The target is a YbaB/EbfC family nucleoid-associated protein from Actinomadura, possibly one domain of it: MLETERAVTDYVNQLSNLGNEQRLIRITQKIRPGLGTIEVDGDGRLLHVSLDRDALMTSDRKALGRRILEALAAARTEASAHYKQEAARITRRNRV
The starting binder is a nanobody: QVQLQESGGGLVQAGGSLRLSCAASEHTYDIKTSGWFRQAPGKEREFVAAINWSSDITYYADSVKGRFTISRDNAKRTQYLQMSSLKPEDTAVYYCAASRRSFISLSSSSYDYWGQGTQVTVSS

Computed backbone of the complex, before any changes:
Amino acid sequence: MLETERAVTDYVNQLSNLGNEQRLIRITQKIRPGLGTIEVDGDGRLLHVSLDRDALMTSDRKALGRRILEALAAARTEASAHYKQEAARITRRNRV
Amino acid sequence: QVQLQESGGGLVQAGGSLRLSCAASEHTYDIKTSGWFRQAPGKEREFVAAINWSSDITYYADSVKGRFTISRDNAKRTQYLQMSSLKPEDTAVYYCAASRRSFISLSSSSYDYWGQGTQVTVSS
Repeated sequence: MLETERAVTDYVNQLSNLGNEQRLIRITQKIRPGLGTIEVDGDGRLLHVSLDRDALMTSDRKALGRRILEALAAARTEASAHYKQEAARITRRNRV
Repeated sequence: QVQLQESGGGLVQAGGSLRLSCAASEHTYDIKTSGWFRQAPGKEREFVAAINWSSDITYYADSVKGRFTISRDNAKRTQYLQMSSLKPEDTAVYYCAASRRSFISLSSSSYDYWGQGTQVTVSS
């Protein structure tokens, strides 16, 4: 019984720590074509958008919003995949 | 077992420059990201910079942006931290780190391989 309680506590602590670690991940995606970059954390929160001024002056600015959303979606997919991989590893290591 | 070896640390006057190097002692085909942390006396180890070896995407702590540049030489399996416009507050032991994961993290716990550290001292 005490061993099972410790195992559950350790598992919960590992998942809580994964959540904290996920927020410290930095994912950068390019805004195509060459318009800049976006940066998210591992929870997919938008942290920064950097735009290339010269590229914007020569591009179709009507598409900029769509390009940013595409980059953001790609970054969020990467963040989610990482979380799922790490959570699965924690679950395997803690099977009781 | 991969081990990392830093070099290039030392004493420099404020405003000066140093270049740190970090080389792996063994086969490093599983390294996907690498970077630098630093620790000043009485402070926690803090993230400095990192680079993704596939995409060359870099990330810098706000305190070093515009002054430090991280790079790598794939053929030599070496990474570099070029430090310019150095300030006394950059004084710390600098640690090379590398990860088998393909993402950059500010957390030291996400890095699999570490060097022993090299001292950088910036005098005023």

No binding was measured; structures and rankings alike come from a structure prediction model. Residues are numbered sequentially along each chain, not by an antibody scheme.

The site on the target combines helix residues Glu21, Leu24, Glu78 and His82 with a strand running from Arg26 to Lys30, joined by Ile25 in a loop. Thr37 and Glu39 lie on a neighbouring strand. It therefore offers greasy patches, exposed strand backbone and several charges, mostly negative on the helices. In the starting model, binder CDR2 reaches the strands through Ile57, which packs against target Thr28, and Tyr59, which packs against and hydrogen-bonds to Arg26 and Glu39. Binder CDR3 covers the rest. Arg101 pairs with Glu86, Phe103 rests on Ile25 and His82, Ile104 and Leu106 form backbone-to-backbone hydrogen bonds with Arg26 and Leu24, and Ser107 hydrogen-bonds to Glu21. This binder is the first template; each design is compared with the template current at the time.

The first design combines Tyr59→Asn in CDR2 with Phe103→Leu and Ser105→Val in CDR3. It ranks far worse, and the template stays. The template's Tyr59 contacts Arg26 and Glu39, Phe103 covers Ile25 and His82, and Ser105 only grazes Leu24 and Ile25. The model no longer places the binder with confidence, so no replacement contacts can be read. Leu103 is still greasy but lacks the aromatic ring, which may weaken the cover over Ile25 and His82; the three swaps cannot be separated.

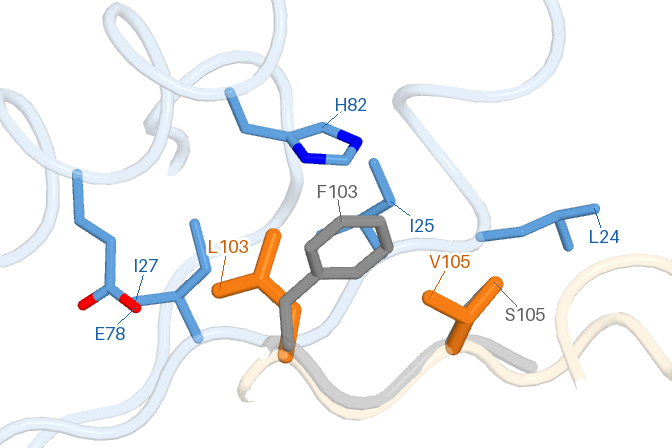
Phe103→Leu and Ser105→Val, with the old side chains in gray, the new ones in orange and target residues Leu24, Ile25, Ile27, Glu78 and His82 in blue. In every panel, a dashed line is a polar contact in that particular model; the discussion ignores those that don't recur across predictions.

Another design carries Ile57→Leu and Tyr59→Phe in CDR2, plus Arg101→Gly and Leu106→Gly in CDR3. The modelled interface deteriorates sharply, and the template is kept. At stake are the packing of Ile57 on Thr28, the Tyr59 contacts, the Arg101 salt bridge with Glu86, and Leu106, whose side chain packs on Leu24 and Arg26. None of these sites has a trustworthy position in the new model. Gly106 has no side chain to cover Leu24, a plausible part of the loss.

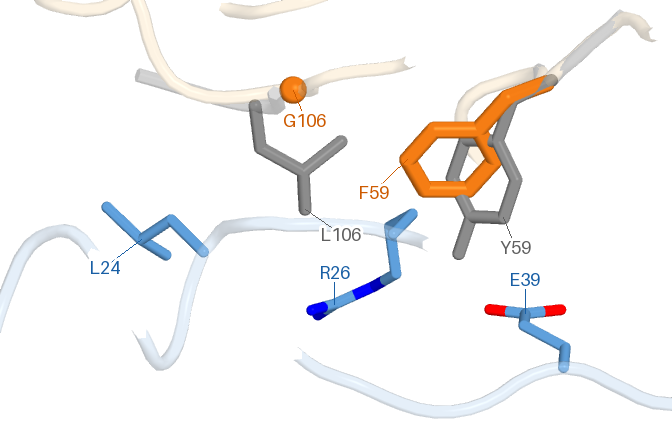
Tyr59→Phe and Leu106→Gly, laid onto the template's pose, near target Leu24, Arg26 and Glu39.

Three CDR3 swaps follow together: Arg101→Leu, Ser102→Gly and Ile104→Gln. This design ranks much lower than the template, which remains in place. Arg101 starts out paired with Glu86 but also close to the like-charged Arg89; Ser102 has no steady contact, and Ile104 bonds to Arg26 through its backbone. The variant's interface cannot be modelled with confidence, and the contacts do not show which swap is responsible.

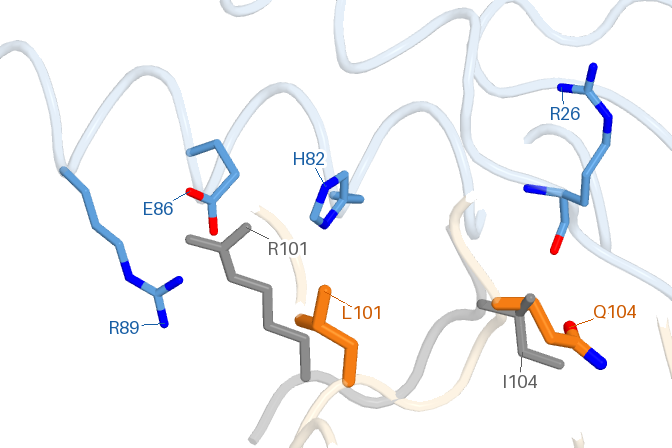
Arg101→Leu and Ile104→Gln, with target residues Arg26, His82, Glu86 and Arg89.

Tyr59→Trp, Phe103→Met and Leu106→Ala are tried next as a set. The result ranks far worse and is not carried forward. The swaps touch the contacts with Arg26 and Glu39, the aromatic cover over Ile25 and His82, and the Leu106 packing on Leu24 and Arg26. The model offers no reliable account of what the new side chains do. Ala106 is probably too small to replace leucine's packing, though the other two swaps may matter as much.

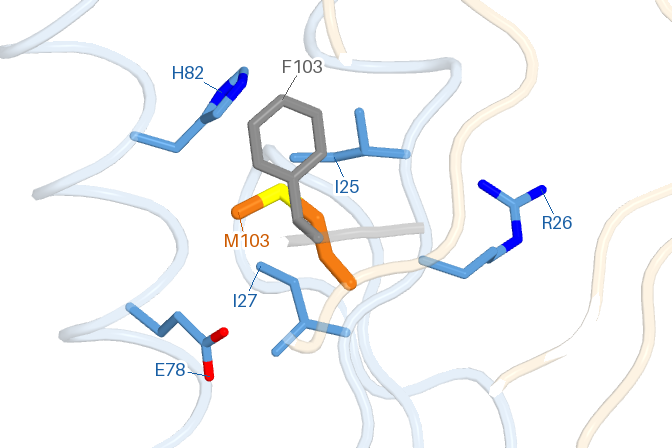
Phe103→Met, with target residues Ile25, Arg26, Ile27, Glu78 and His82.

In the following design, Tyr59→Gln is joined by Phe103→Trp and Ile104→Glu. It ranks far below the template, which is unchanged. Tyr59 and Phe103 lose their modelled contacts, as does Ile104 its backbone hydrogen bond with Arg26, because the binder is no longer placed dependably. Trp103 keeps an aromatic character but is larger than phenylalanine, so it may not fit in the same space; the combined design leaves that untested.

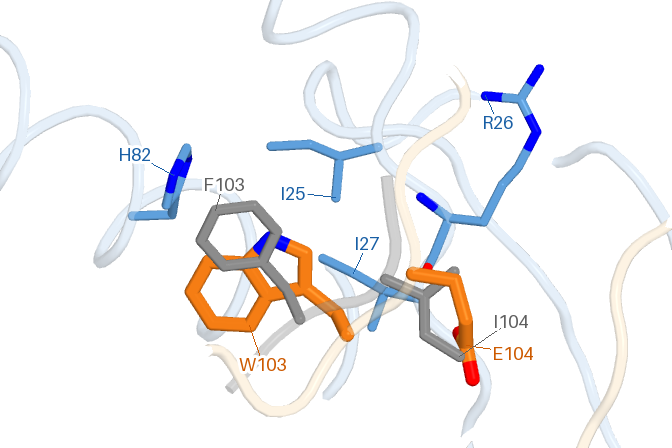
Phe103→Trp and Ile104→Glu, with target residues Ile25, Arg26, Ile27 and His82.

The next set is Tyr59→Asp, Ile104→Ala and Ser109→Glu. Here too the modelled interface collapses, and the template stands. Besides the contacts of Tyr59 and Ile104, the swaps alter Ser109, a CDR3 residue that lightly brushes target Glu21. The new side chains have no confident positions. Glu109 would bring a negative charge towards the negative Glu21, which probably does not help, but its share of the loss is unknown.

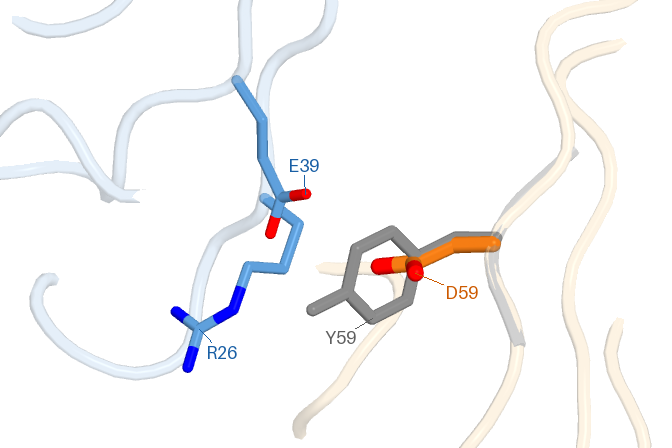
Tyr59→Asp, laid onto the template's pose, near target Arg26 and Glu39.

Four neighbouring CDR3 positions change together in Ser102→Ile, Phe103→Val, Ile104→Lys and Ser107→Asn. The design ranks far worse and is set aside. In the template, Ser102 makes no steady contact, Phe103 packs on Ile25 and His82, Ile104 holds the Arg26 backbone, and Ser107 hydrogen-bonds to Glu21 while packing on Leu24. No dependable contacts replace them. Val103 is smaller than phenylalanine and not aromatic, so it likely covers less of the target, but four swaps at once leave the cause open.

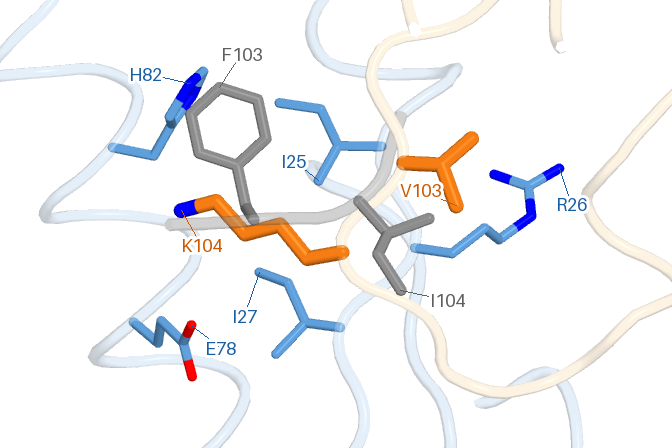
Phe103→Val and Ile104→Lys, with target residues Ile25, Arg26, Ile27, Glu78 and His82.

A single swap comes next, Tyr59→Glu in CDR2. It ranks better and becomes the new template. Tyr59 hydrogen-bonds to and packs on both Arg26 and Glu39; Glu59 keeps only the packing on Arg26 and sits close to the like-charged Glu39. The count of contacts therefore does not explain the gain. Attraction between Glu59 and the positive Arg26 is a reasonable inference, although no salt bridge appears in the model. Because nothing else changes, the predicted improvement belongs to this swap.

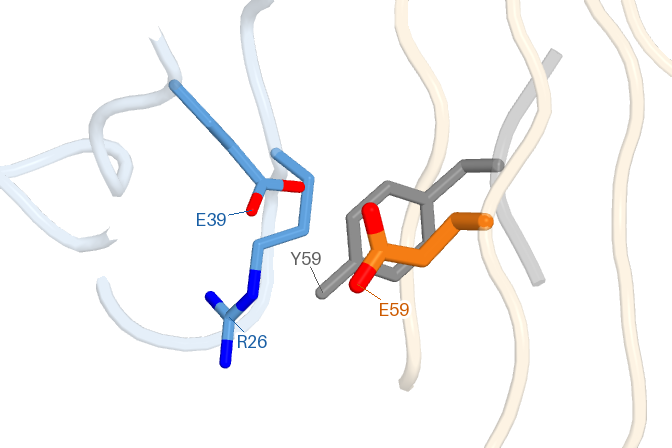
Tyr59→Glu, with target residues Arg26 and Glu39.

On the Glu59 template, Arg101→Pro, Leu106→Val and Ser110→Glu are introduced together in CDR3. The design ranks far worse, so Glu59 goes forward without them. In this template Arg101 merely grazes His82 and Glu86, its earlier salt bridge being absent. Leu106 still packs on Leu24 and Arg26 and bonds to the Leu24 backbone, while Ser110 lightly touches Glu21. The variant has no confidently modelled interface. Glu110 would add a negative charge near Glu21, a possible contributor among the three.

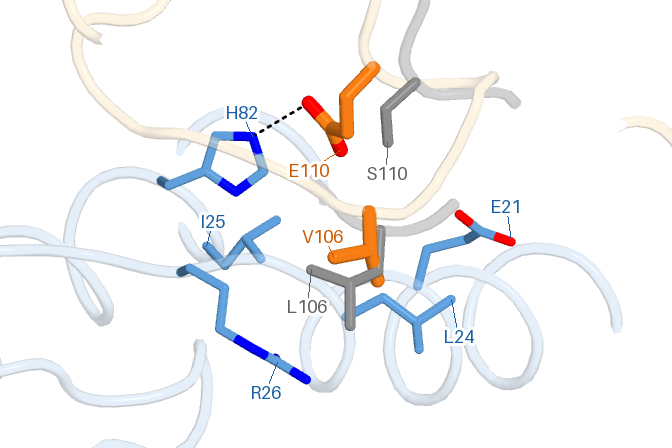
Leu106→Val and Ser110→Glu, with target residues Glu21, Leu24, Ile25, Arg26 and His82.

Three CDR1 swaps, Tyr29→Asp, Ile31→Thr and Lys32→Arg, are then paired with Glu59→Tyr in CDR2. This combination ranks worse, though the interface is still modelled, and the template keeps Glu59. The CDR1 residues have no steady target contact before or after. Tyr59 regains a hydrogen bond to Arg26 and packs on Arg26 and Glu39, yet the ranking falls. That agrees with the single swap in the opposite direction, and losing the negative charge beside Arg26 may be the reason.

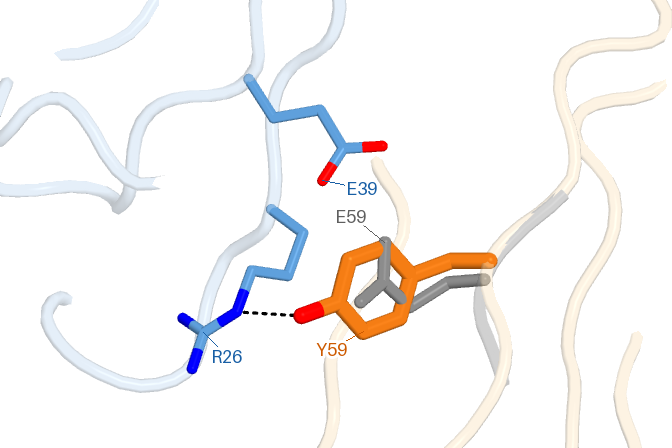
Glu59→Tyr, with target residues Arg26 and Glu39.

Ile57→Met in CDR2 is combined with Arg101→Asn and Ile104→Pro in CDR3. The modelled interface deteriorates severely, and nothing is carried forward. Ile57 packs on Thr28, Arg101 makes only light contact, and Ile104 forms its backbone pair with Arg26; all three lose a reliable position. Proline restricts the backbone and its hydrogen bonding, so Pro104 could well disturb that pairing, though the swap is not tested alone.

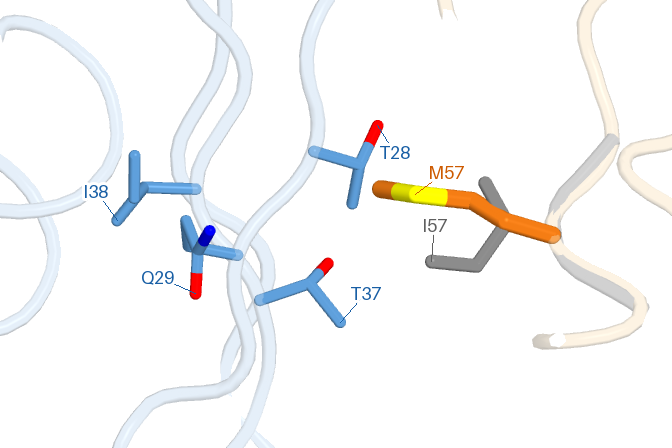
Ile57→Met, laid onto the template's pose, near target Thr28, Gln29, Thr37 and Ile38.

The next design takes Ser55→Thr and Ile57→Thr in CDR2 with Ser109→Lys in CDR3. It ranks better, and all three swaps enter the template. Ser55 has no steady contact, whereas Thr55 hydrogen-bonds to Thr28 and packs on Thr28 and Lys30. Thr57 keeps the packing on Thr28 and extends it to Thr37. Ser109 hydrogen-bonds to Glu21; Lys109 packs on it and forms a salt bridge, as opposite charges would favour. Elsewhere, the unchanged Asn52 and Ser102 gain hydrogen bonds to Thr28 and Glu78, and Phe103 also packs on Ile27. The gain belongs to the set, not to any one member.

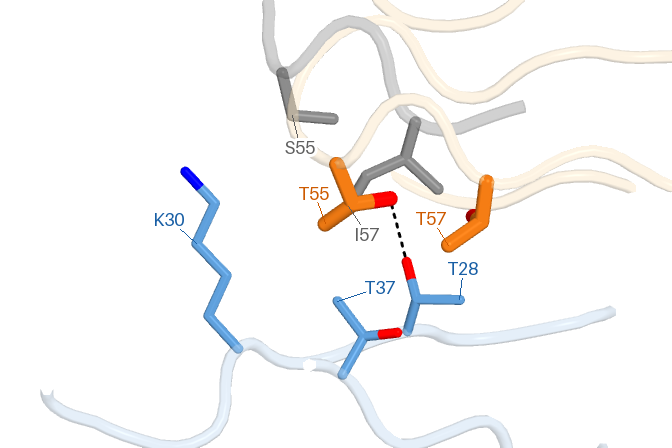
Ser55→Thr and Ile57→Thr, with target residues Thr28, Lys30 and Thr37.

Trp53→Ser and Ser54→Arg in CDR2 now accompany Arg101→Lys and Ile104→Val in CDR3. The modelled interface improves again, and this design becomes the template. Position 53 makes no steady contact either way. Ser54 barely reaches Lys30, but the Arg54 side chain hydrogen-bonds to the Thr28 backbone and forms a salt bridge with Glu78. Lys101 only skims His82. Val104 keeps the backbone pairing with Arg26 but loses side-chain packing there. Thr57 gains a hydrogen bond to Thr28, while Thr55 no longer packs on Lys30. Arg54's opposite charge to Glu78 offers a likely reason, but the four swaps share the credit.

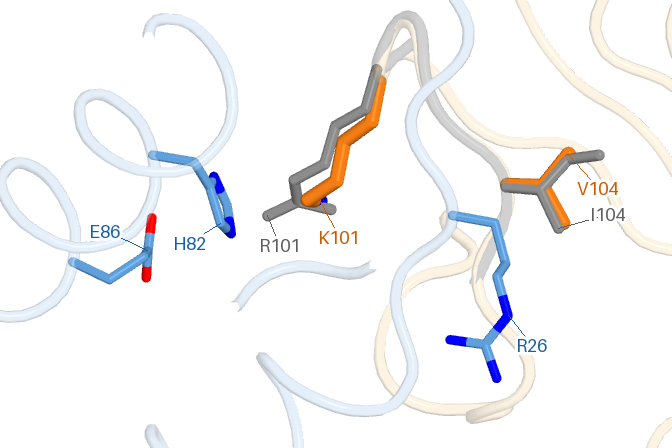
Arg101→Lys and Ile104→Val, with target residues Arg26, His82 and Glu86.

Arg54→Ser is then tried with Ser105→Ile and Leu106→Gly. The result ranks far worse, and the template retains Arg54, Ser105 and Leu106. Those residues respectively bridge to Glu78, pack on Ile25, and combine packing on Leu24 and Arg26 with a backbone bond to Leu24. None has a dependable counterpart in the variant. Earlier templates are modelled confidently with Ser54, so that swap alone seems unlikely to account for the whole collapse.

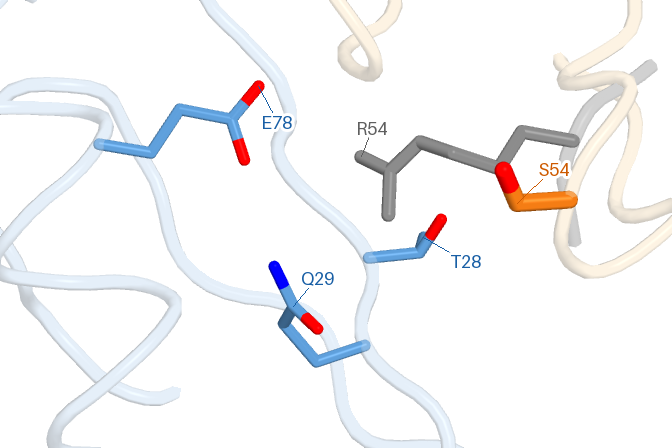
Arg54→Ser, with target residues Thr28, Gln29 and Glu78.

The same Arg54→Ser swap appears with Ser105→Gly and Leu106→Glu. This design also falls far below the template, which is retained. The same three sets of contacts are at risk, and again the model does not settle on a binding position. Glu106 would put a charged group where leucine packs on the greasy Leu24, a poor match that may contribute.

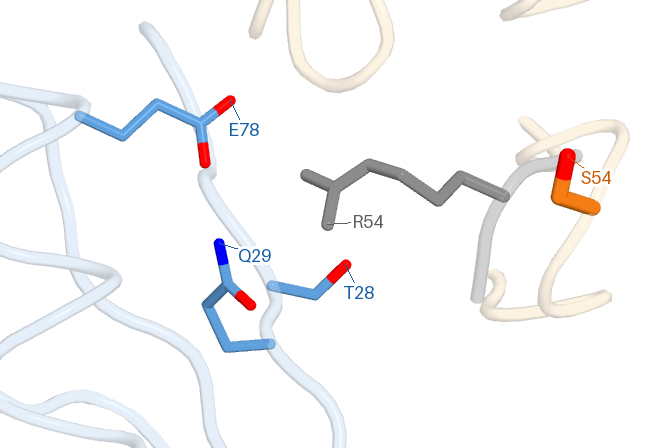
Arg54→Ser, laid onto the template's pose, near target Thr28, Gln29 and Glu78.

Ser102→Ile, Ser105→Asn and Ser110→Leu form another CDR3 set. It ranks far worse, leaving the template as it was. Ser102 hydrogen-bonds to Glu78, Ser105 packs on Ile25, and Ser110 lightly touches Glu21; no confident contacts are modelled for their replacements. Ile102 cannot make a side-chain hydrogen bond to Glu78, which may be part of the problem.

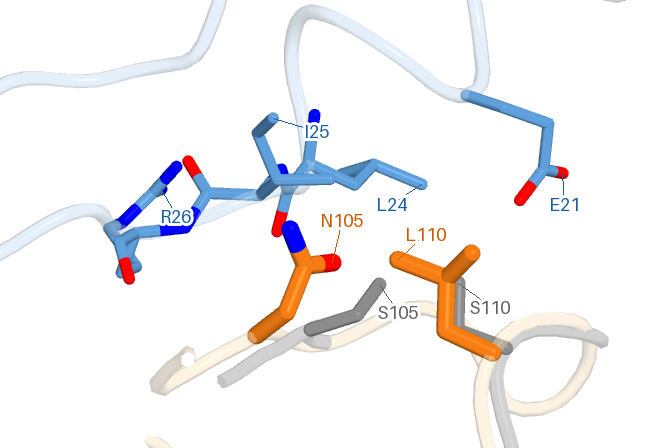
Ser105→Asn and Ser110→Leu, laid onto the template's pose, near target Glu21, Leu24, Ile25 and Arg26.

The best design overall is therefore the template formed with Ser53, Arg54, Lys101 and Val104, which also carries Thr55, Thr57, Glu59 and Lys109. It ranks far better than the starting binder, and its interface is modelled with confidence: QVQLQESGGGLVQAGGSLRLSCAASEHTYDIKTSGWFRQAPGKEREFVAAINSRTDTTEYADSVKGRFTISRDNAKRTQYLQMSSLKPEDTAVYYCAASRKSFVSLSSKSYDYWGQGTQVTVSS

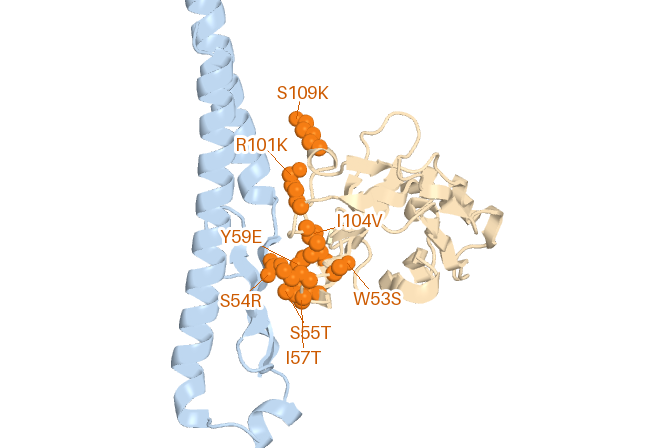
The whole complex, with the target in pale blue, the binder in pale orange and the side chains that differ from the starting binder as orange spheres.

Taken together, the predictions favor a binder that meets the target strands with small polar CDR2 side chains and covers the helix and loop with a largely preserved CDR3. At positions 55 and 57, threonine suits Thr28 and, for Thr57, Thr37; leucine and methionine at 57 appear only in failed combinations. Position 59 gives the clearest lesson: glutamate ranks above tyrosine when swapped alone, next to Arg26. Aspartate fails there only alongside other swaps, so its own effect is unknown.

Positive charge is favored where the helices are negative, with Arg54 facing Glu78 and Lys109 facing Glu21. Both arrive with other swaps, so their separate contributions remain uncertain. Adding negative charge near Glu21, at position 109 or 110, is best avoided, again with that doubt.

In CDR3, the predictions favor keeping Phe103 over Ile25, Ile27 and His82, and Leu106 over Leu24 and Arg26. Every replacement tried at either position belongs to a design that ranks far worse, but none is tested alone. Position 104 needs to preserve its backbone pairing with Arg26: isoleucine and valine are both compatible with a confident model, while polar, charged, alanine and proline replacements occur only in failed sets. Ser102, Ser105 and Ser107 are also safer left alone on present evidence. Position 101 needs less, since lysine is accepted with only light contact, although glycine, leucine, proline and asparagine all appear in failed sets. Changing several of these CDR3 residues at once is the pattern most worth avoiding.